Researcher: The surface in question is a patch of helices and loops, mixing oily and polar side chains, on a Xenopus laevis protein containing the P2X purinoreceptor 7 intracellular domain.

The target is: MFAEMRAIARAHIRGADYCFQNDPEIVPGDPIRVPDADVEGRLGNTNWCRCGNCVDMPTVDESLCCREIHNFQQFLDQERKCITHNQDMLRHCLDSHLLEFMIKFRGRTSARTFRIHYNREMRKAAYRAFTTWTHGFLGANLRIPIPSCVVHLVRSTFPDPQGQYMGFFWAEDYPAEHMALH

The starting minibinder is: MSEDEEDEILRYLERLLEILRILLELYDRHGLRGSERERIIREMIRKVKKEIRRVRRRKRRRRGGSRRRIYQ

Structure prediction before any mutation:
């Protein structure tokens, strides 16, 4: 079943890191803006959190609340005050069967690598699923930070055995040909 | 193939079908209706549905045959 489906996909998709090179690229929503507070004003605390579920992060870029991102307001309301409470987010981004399918469907991760580094590969797939769900298909050369509440949920769902996480890298800081998905 | 194996295959195929429908929802939401990728996903859905029907027909025949084979 999967081998046949991959053959069908490969016949119609060429050269794409995320297998969507023929689809129109969706322009990301409004740029993420850090408040006028100094760079260190976000480190060591969660005072910038408006959703109730943010965690302390090691960099300013990662110290991000889902309620600060204009594009995410469509997923929030009175009952869904945090994007991690959105059931479609959970279904699209954290379902282990969906993430495994996406990893296998892409065909870029060896079975050995996936077996050895399962939780790491699942976190990378979750990042891609979330950015795709919220922003659309960004391609290999565009990365956008995700909210700390989402990072925390992803890490709680697929923890690293040693508690070691690479964190977020901008595309220009990590060459695309060597880019490991988050 | 045993009935337990057929049930396991059906659960797998039904889950796969659910996953493919989630992907279609994603494509609709981002304005990619009519894309080549959407067409591939729709073809995969068609094939999974066809396989589900084949397994269900085989399972039904096995049960019916089992009832009639008791020393008739």
């Amino acid at each position: 079943m999967f081998a046949e489906m991959r053959a069908i996909a490969r016949a119609h998709i060429r050269g794409a890191d995320y297998c969507f090179q023929n689809d129109p690229e969706i322009v990301p929503g409004d740029p993420i803006r850090v408040p006028d507070a100094d760079v260190e004003g976000r480190l060591g605390n969660t005072n910038w959190c408006r959703c109730g579920n943010c965690v302390d992060m090691p960099t300013v870029d990662e110290s991000l609340c889902c309620r600060e991102i204009h594009n995410f307001q469509q997923f929030l309301d009175q009952e869904r005050k945090c994007i991690t409470h959105n059931q479609d987010m959970l279904r699209h981004c954290l379902d282990s069967h969906l993430l495994e399918f996406m990893i296998k469907f892409r065909g870029r991760t060896s079975a050995r690598t996936f077996r050895i580094h399962y939780n790491r590969e699942m976190r990378k797939a979750a990042y891609r699923a979330f950015t795709t769900w919220t922003h659309g298909f960004l391609g290999a050369n565009l990365r956008i930070p995700i909210p700390s509440c989402v990072v925390h949920l992803v890490r709680s769902t697929f923890p690293d055995p040693q508690g070691q996480y690479m964190g977020f890298f901008w595309a220009e800081d990590y060459p695309a040909e060597h880019m490991a998905l988050h | 193939m045993s009935e337990d194996e057929e049930d396991e295959i059906l659960r797998y195929l039904e889950r796969l079908l659910e996953i493919l429908r989630i992907l279609l929802e994603l494509y609709d939401r981002h304005g990619l209706r009519g894309s080549e990728r959407e067409r591939i996903i729709r073809e995969m859905i068609r094939k999974v549905k066809k396989e589900i029907r084949r397994v269900r027909r085989r399972k039904r025949r096995r049960r019916g045959g089992s009832r009639r084979r008791i020393y008739q």

Modeller: Every structure and effect on binding here is a model's prediction, with no assay behind it. Replacements are always in the binder, and each variant is compared with the reference, the best design so far. Initially that is the starting binder, which has no reliable placement on the target.

Researcher: Would glutamine in place of Glu25, lysine in place of Tyr27 and phenylalanine in place of Met44 give me a better binder?

Modeller: No, a worse one is predicted. This makes the first helix more positive and adds a ring to the second, but the binder remains unplaced.

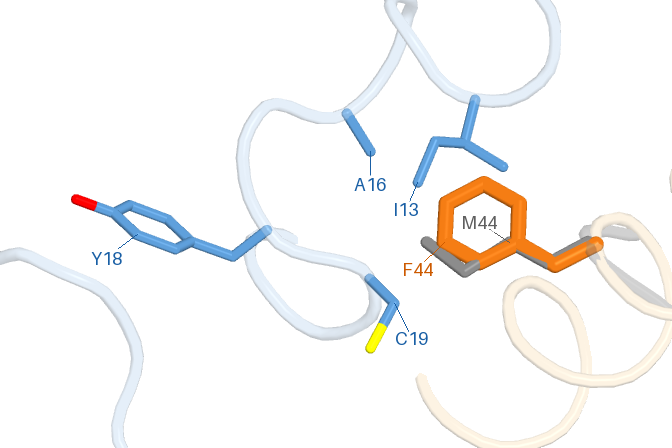
Phenylalanine (orange) in place of Met44 (gray, overlaid), with target Ile13 and Tyr18 in blue. Here and below, any dashes link polar atoms that lie close in one sampled model; only those that persist from model to model count as bonds in the text.

Researcher: Is the variant with phenylalanine in place of both Tyr12 and Tyr27 stronger?

Modeller: No, it is predicted to be weaker. Two first-helix hydroxyls go, with no dependable contacts to explain the result.

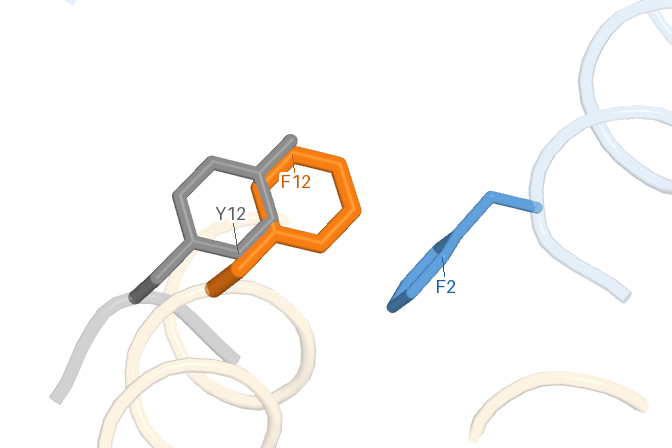
Phenylalanine in place of Tyr12, with target Phe2.

Researcher: Are alanine in place of Tyr27 and asparagine in place of Leu32 likely to hurt?

Modeller: Yes, they are expected to. Both remove hydrophobic bulk, from the first helix and following loop, and the placement stays uncertain.

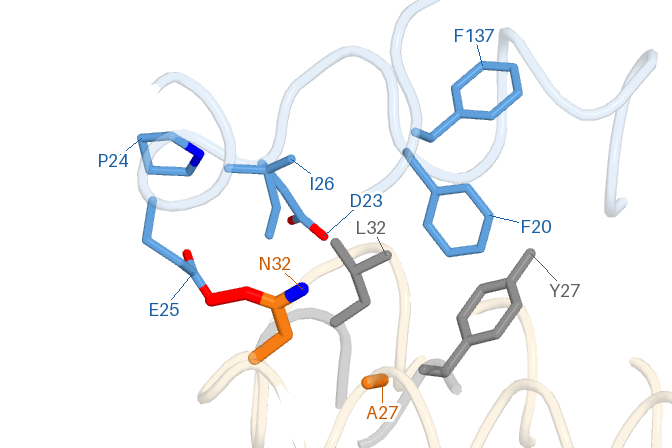
Asparagine in place of Leu32 and alanine in place of Tyr27, with target Ile26 and Phe137.

Researcher: Would tryptophan in place of Leu16 and glutamine in place of Ile22 improve things?

Modeller: No, the prediction is worse. A large ring and an amide on the first helix yield no trustworthy interface.

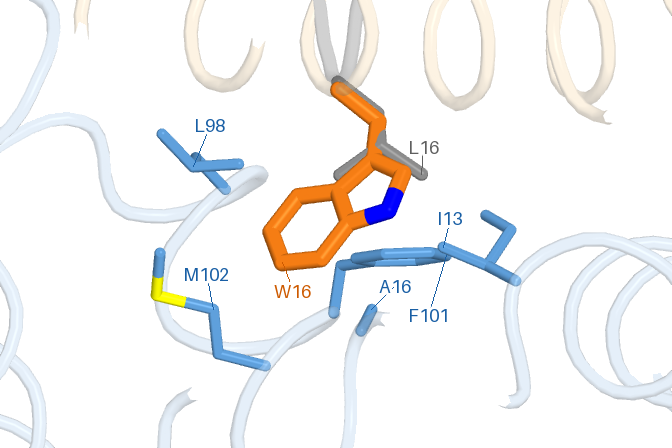
Tryptophan in place of Leu16, overlaid, with target Leu98 and Phe101.

Researcher: Is binding stronger with leucine in place of Tyr12 and methionine in place of Leu26?

Modeller: No, it is computed to be weaker. Both positions stay hydrophobic, and the unsettled structure offers no reason.

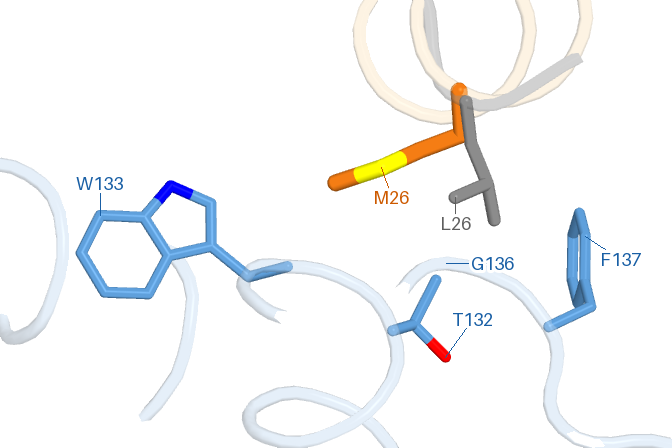
Methionine in place of Leu26, overlaid, with target Trp133 and Phe137.

Researcher: Do glutamate in place of Ile22 and isoleucine in place of Leu26 harm the interaction?

Modeller: Yes, in the prediction. Added charge and branching near the backbone leave the binder without a definite position.

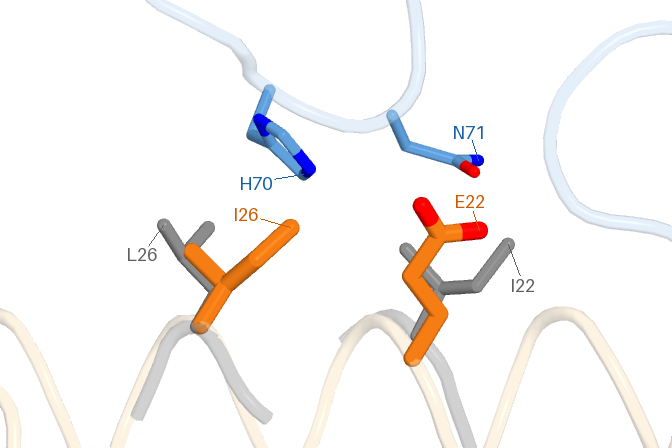
Isoleucine in place of Leu26 and glutamate in place of Ile22, overlaid, with target His70 and Asn71.

Researcher: Would ordering proline in place of Leu32 and leucine in place of Met44 get me a better binder?

Modeller: No, a worse one, as modelled. Proline restricts the loop, but the docking is too doubtful to blame either replacement.

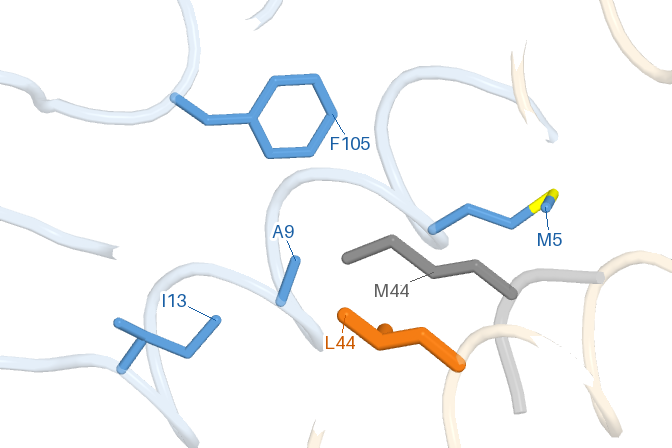
Leucine in place of Met44, with target Met5 and Phe105.

Researcher: Do methionine in place of Leu23, threonine in place of His30 and tryptophan in place of Met44 strengthen binding?

Modeller: No, they are expected to weaken it. Both helices are reshaped, yet neither finds a convincing site.

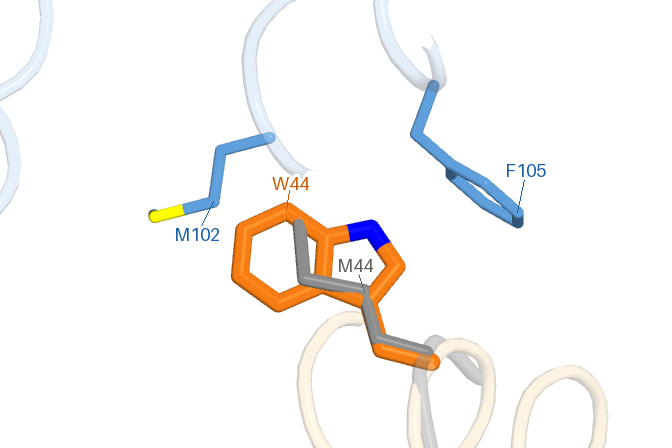
Tryptophan in place of Met44, overlaid, with target Met102 and Phe105.

Researcher: Are lysine in place of Arg29 and histidine in place of Arg37 damaging?

Modeller: No, predicted binding stays about the same. With the binder still unplaced, that says little about either arginine. None of the replacements so far is kept.

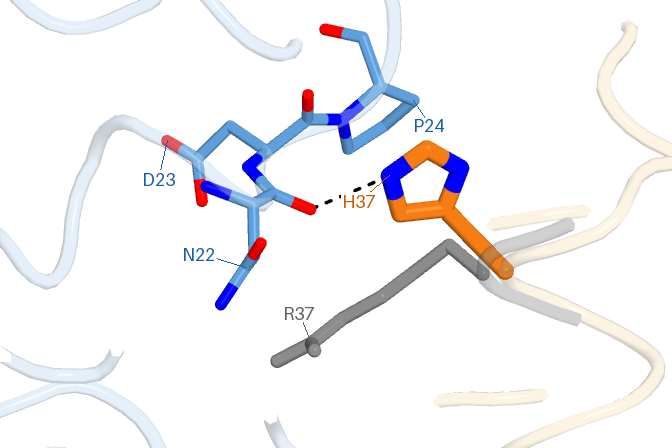
Histidine in place of Arg37, overlaid, with target Asn22 and Asp23.

Researcher: Would valine in place of Ile40 and phenylalanine in place of Lys47 make a better binder?

Modeller: Yes, a better one is predicted, and it becomes the reference. The binder now settles onto the target. On its second helix, Val40 rests against target His12, and Phe47 against target Met1, Glu4 and Met5. A ring plausibly suits those methionines better than a charged lysine, though valine's share cannot be separated.

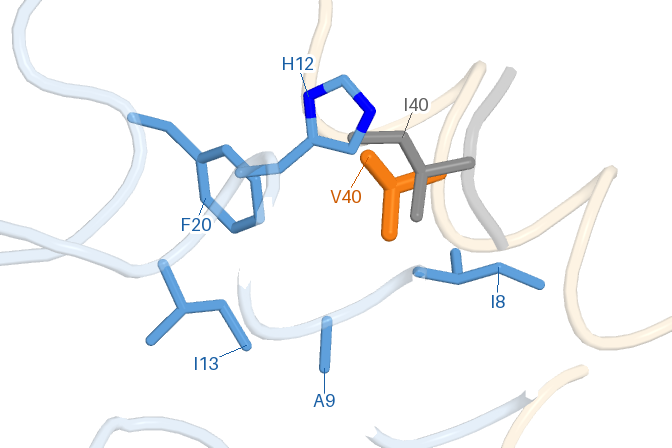
Valine in place of Ile40, with target Ala9, His12 and Phe20.

Researcher: Is the variant with methionine in place of Ile19 and glutamine in place of Leu26 stronger?

Modeller: No, it is modelled as weaker, and the placement becomes unreliable again. In the reference, Ile19 nestles against target His97, Leu98 and Phe101, and Leu26 against target Trp133. A more flexible chain or a polar amide may fit these largely oily spots poorly.

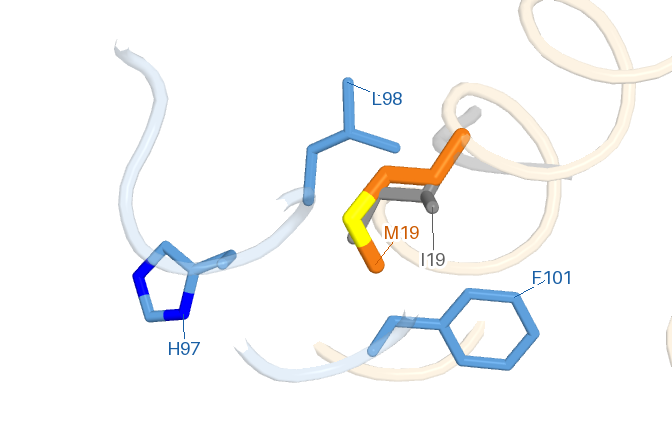
Methionine in place of Ile19, with target His97, Leu98 and Phe101.

Researcher: Are histidine in place of Glu18 and leucine in place of His30 likely to hurt?

Modeller: No, they are predicted to help greatly, giving a new reference. Glu18 only grazed target Arg91, and His18 has no lasting partner. Leu30 still covers target Gly136 but gives up histidine's hydrogen bond to the target's Thr132 backbone.

Elsewhere, binder Leu16 reaches target Met1, and the binder's Ile22 backbone hydrogen-bonds to target His92, while binder Tyr12, Met44 and Phe47 lose target Phe2, Ala9 and Met5 respectively. The binder may sit better overall, but the local contacts do not explain so large a gain.

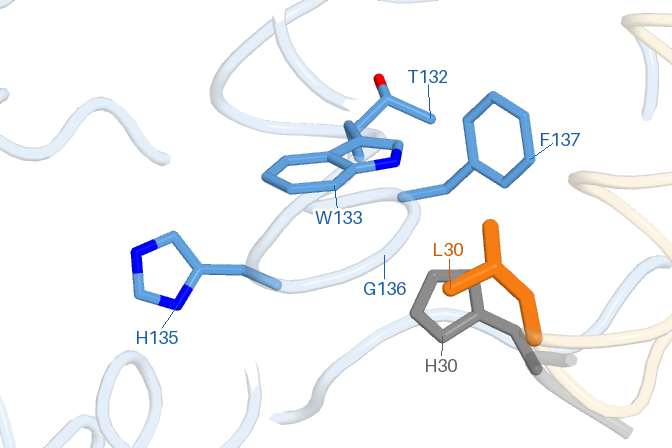
Leucine in place of His30, with target Thr132, Gly136 and Phe137.

Researcher: Would valine in place of Arg29, isoleucine in place of Leu30 and histidine in place of Ser35 be an improvement?

Modeller: No, the prediction is far worse, with no secure placement left. Arg29 lay against target Phe75 and Trp133 and hydrogen-bonded to the latter's backbone, which valine's short, nonpolar side chain cannot do. That is a plausible cause, although Leu30, on target Gly136, and loop residue Ser35, brushing target Asp23, also change.

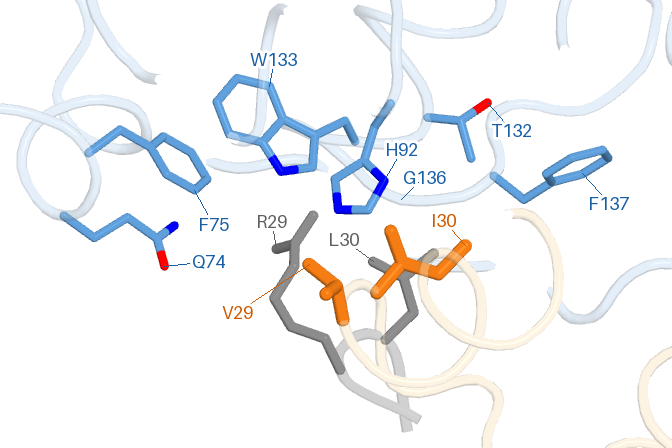
Isoleucine in place of Leu30 and valine in place of Arg29, with target Phe75, Trp133 and Gly136.

Researcher: Is binding stronger with threonine in place of Leu16, alanine in place of Glu43 and leucine in place of Met44?

Modeller: Yes, stronger in the model, and this becomes the reference. Thr16 keeps leucine's contact with target Phe101 and trades target Met1 and Met5 for hydrogen bonds to target His97, so a small polar residue seems to suit that spot. Ala43 only skims target Ile8 and His12, losing glutamate's hydrogen bond to the latter. Leu44, like methionine, sits against target Met5, Ile8 and Phe105. Other contacts shift too, and no single replacement can take the credit.

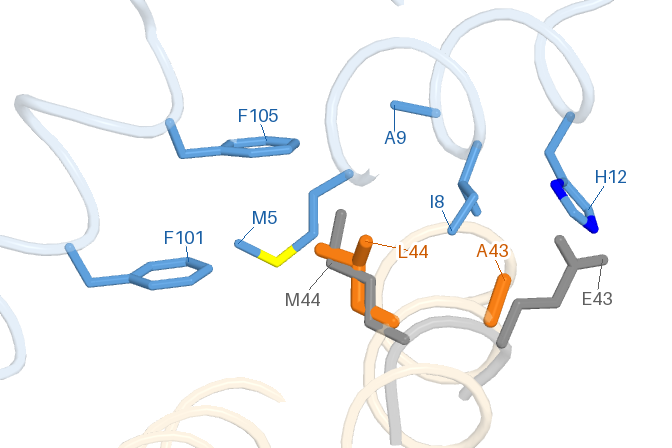
Leucine in place of Met44 and alanine in place of Glu43, with target Ile8, His12 and Phe105.

Researcher: Do glycine in place of Leu20 and lysine in place of Glu25 harm the interaction?

Modeller: Yes, they are expected to. Glycine removes the side chain touching target Phe101 and may loosen the helix. Lysine reverses the charge that formed a salt bridge with target Arg91. Neither holds a contact, and nearby binder Ile19 also loses target Phe101.

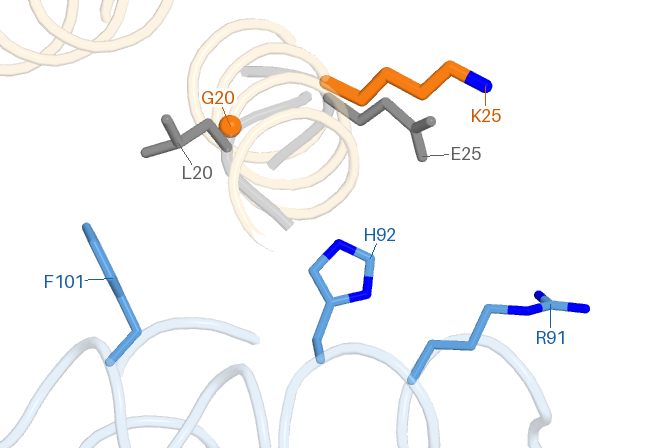
Lysine in place of Glu25 and glycine in place of Leu20, with target Arg91 and Phe101.

Researcher: Would methionine in place of Ile19 and valine in place of Glu25 give a better binder?

Modeller: No, a far worse one is predicted. Met19 retains target Leu98 and Phe101 but not His97, and valine cannot pair with target Arg91. Binder Ile22 loses its backbone hydrogen bond, and binder Arg29 its packing against target Trp133. Both variants with Met19 fare worse, but each carries another replacement.

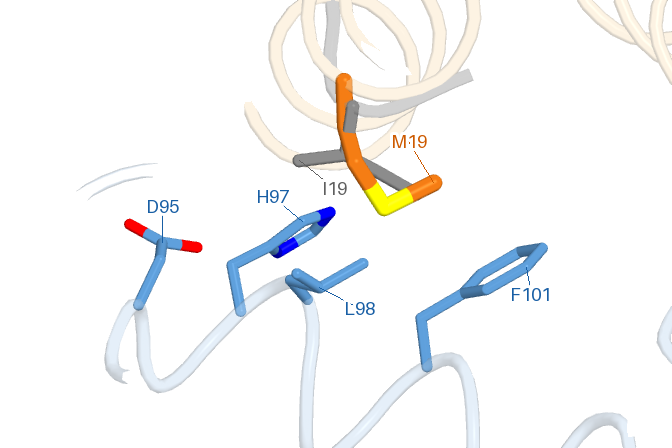
Methionine in place of Ile19, with target His97, Leu98 and Phe101.

Researcher: Is the variant with methionine in place of Ile22 and tyrosine in place of Leu26 stronger?

Modeller: No, it is computed to be weaker. Tyr26 keeps leucine's partners, target His92 and Trp133, and adds hydrogen bonds to the target backbone at Thr132 and Trp133. Met22 still touches target Arg91 and His92, but its backbone hydrogen bond goes, as does binder Glu25's salt bridge. The longer side chains may nudge the helix out of position.

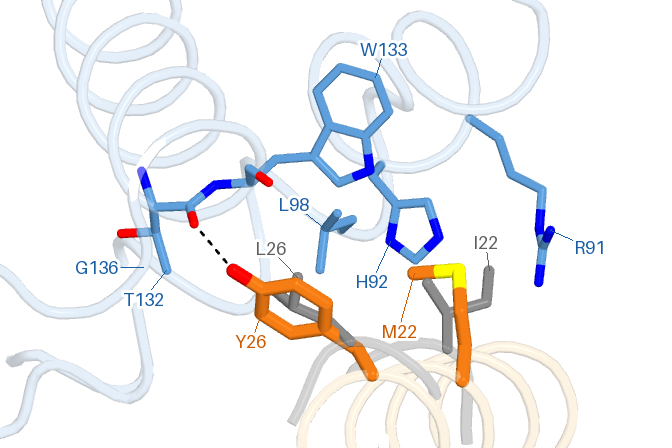
Tyrosine in place of Leu26 and methionine in place of Ile22, with target His92 and Trp133.

Researcher: Are valine in place of Leu13 and methionine in place of Arg37 likely to hurt?

Modeller: Yes, according to the prediction. The shorter Val13 loses target Met1. Met37 stays beside target Phe20 and Asp23, but loses target Phe137 and both the salt bridge and backbone hydrogen bond to Asp23. A new hydrogen bond from binder Tyr27 to that aspartate apparently does not compensate.

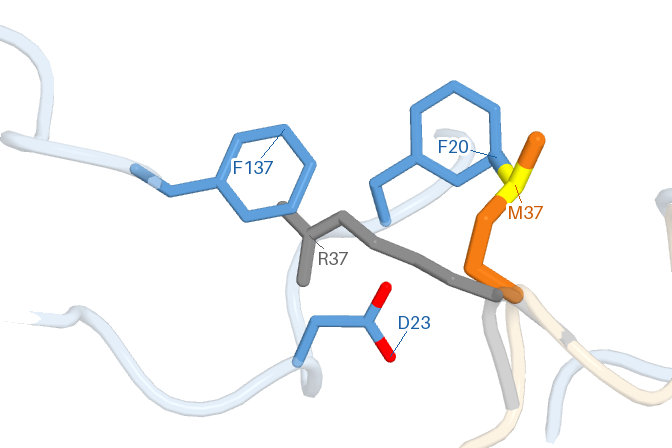
Methionine in place of Arg37, with target Phe20, Asp23 and Phe137.

Researcher: Which design is best overall?

Modeller: The current reference, carrying Thr16, His18, Leu30, Val40, Ala43, Leu44 and Phe47. It is predicted to bind far better than the start, with a confidently modelled interface.

Its sequence is: MSEDEEDEILRYLERTLHILRILLELYDRLGLRGSERERVIRALIRFVKKEIRRVRRRKRRRRGGSRRRIYQ

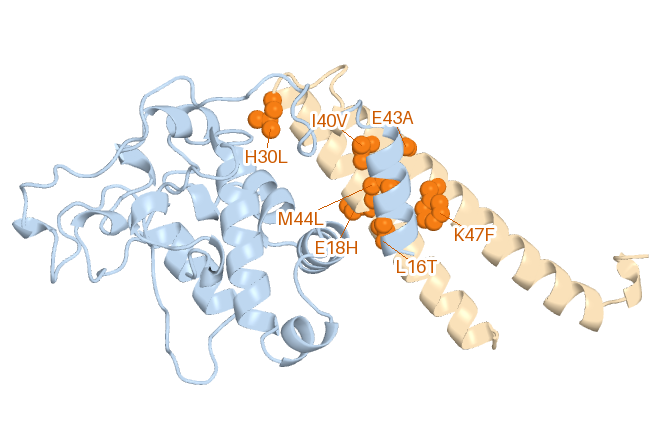
The final complex, target pale blue and binder pale orange, with changed side chains as orange spheres.

Researcher: What does this target want from a binder?

Modeller: The predictions favor hydrophobic packing on two helices, with polar partners alongside. On the first, binder Ile19 and Leu20 meet target Phe101, and binder Ile22, Leu26 and Leu30 follow target His92, Trp133 and Gly136. On the second, binder Val40, Leu44 and aromatic Phe47 cover the target's N-terminal helix.

They also favor small, polar Thr16 for target His97, acidic Glu25 for target Arg91, long Arg29 for target Trp133, and basic Arg37 for target Asp23. They argue against removing those charges, shrinking binder Leu13 or Leu20, lengthening binder Ile19 or Ile22, or putting glutamine or tyrosine in place of Leu26. Since replacements always come in groups, each preference remains an inference.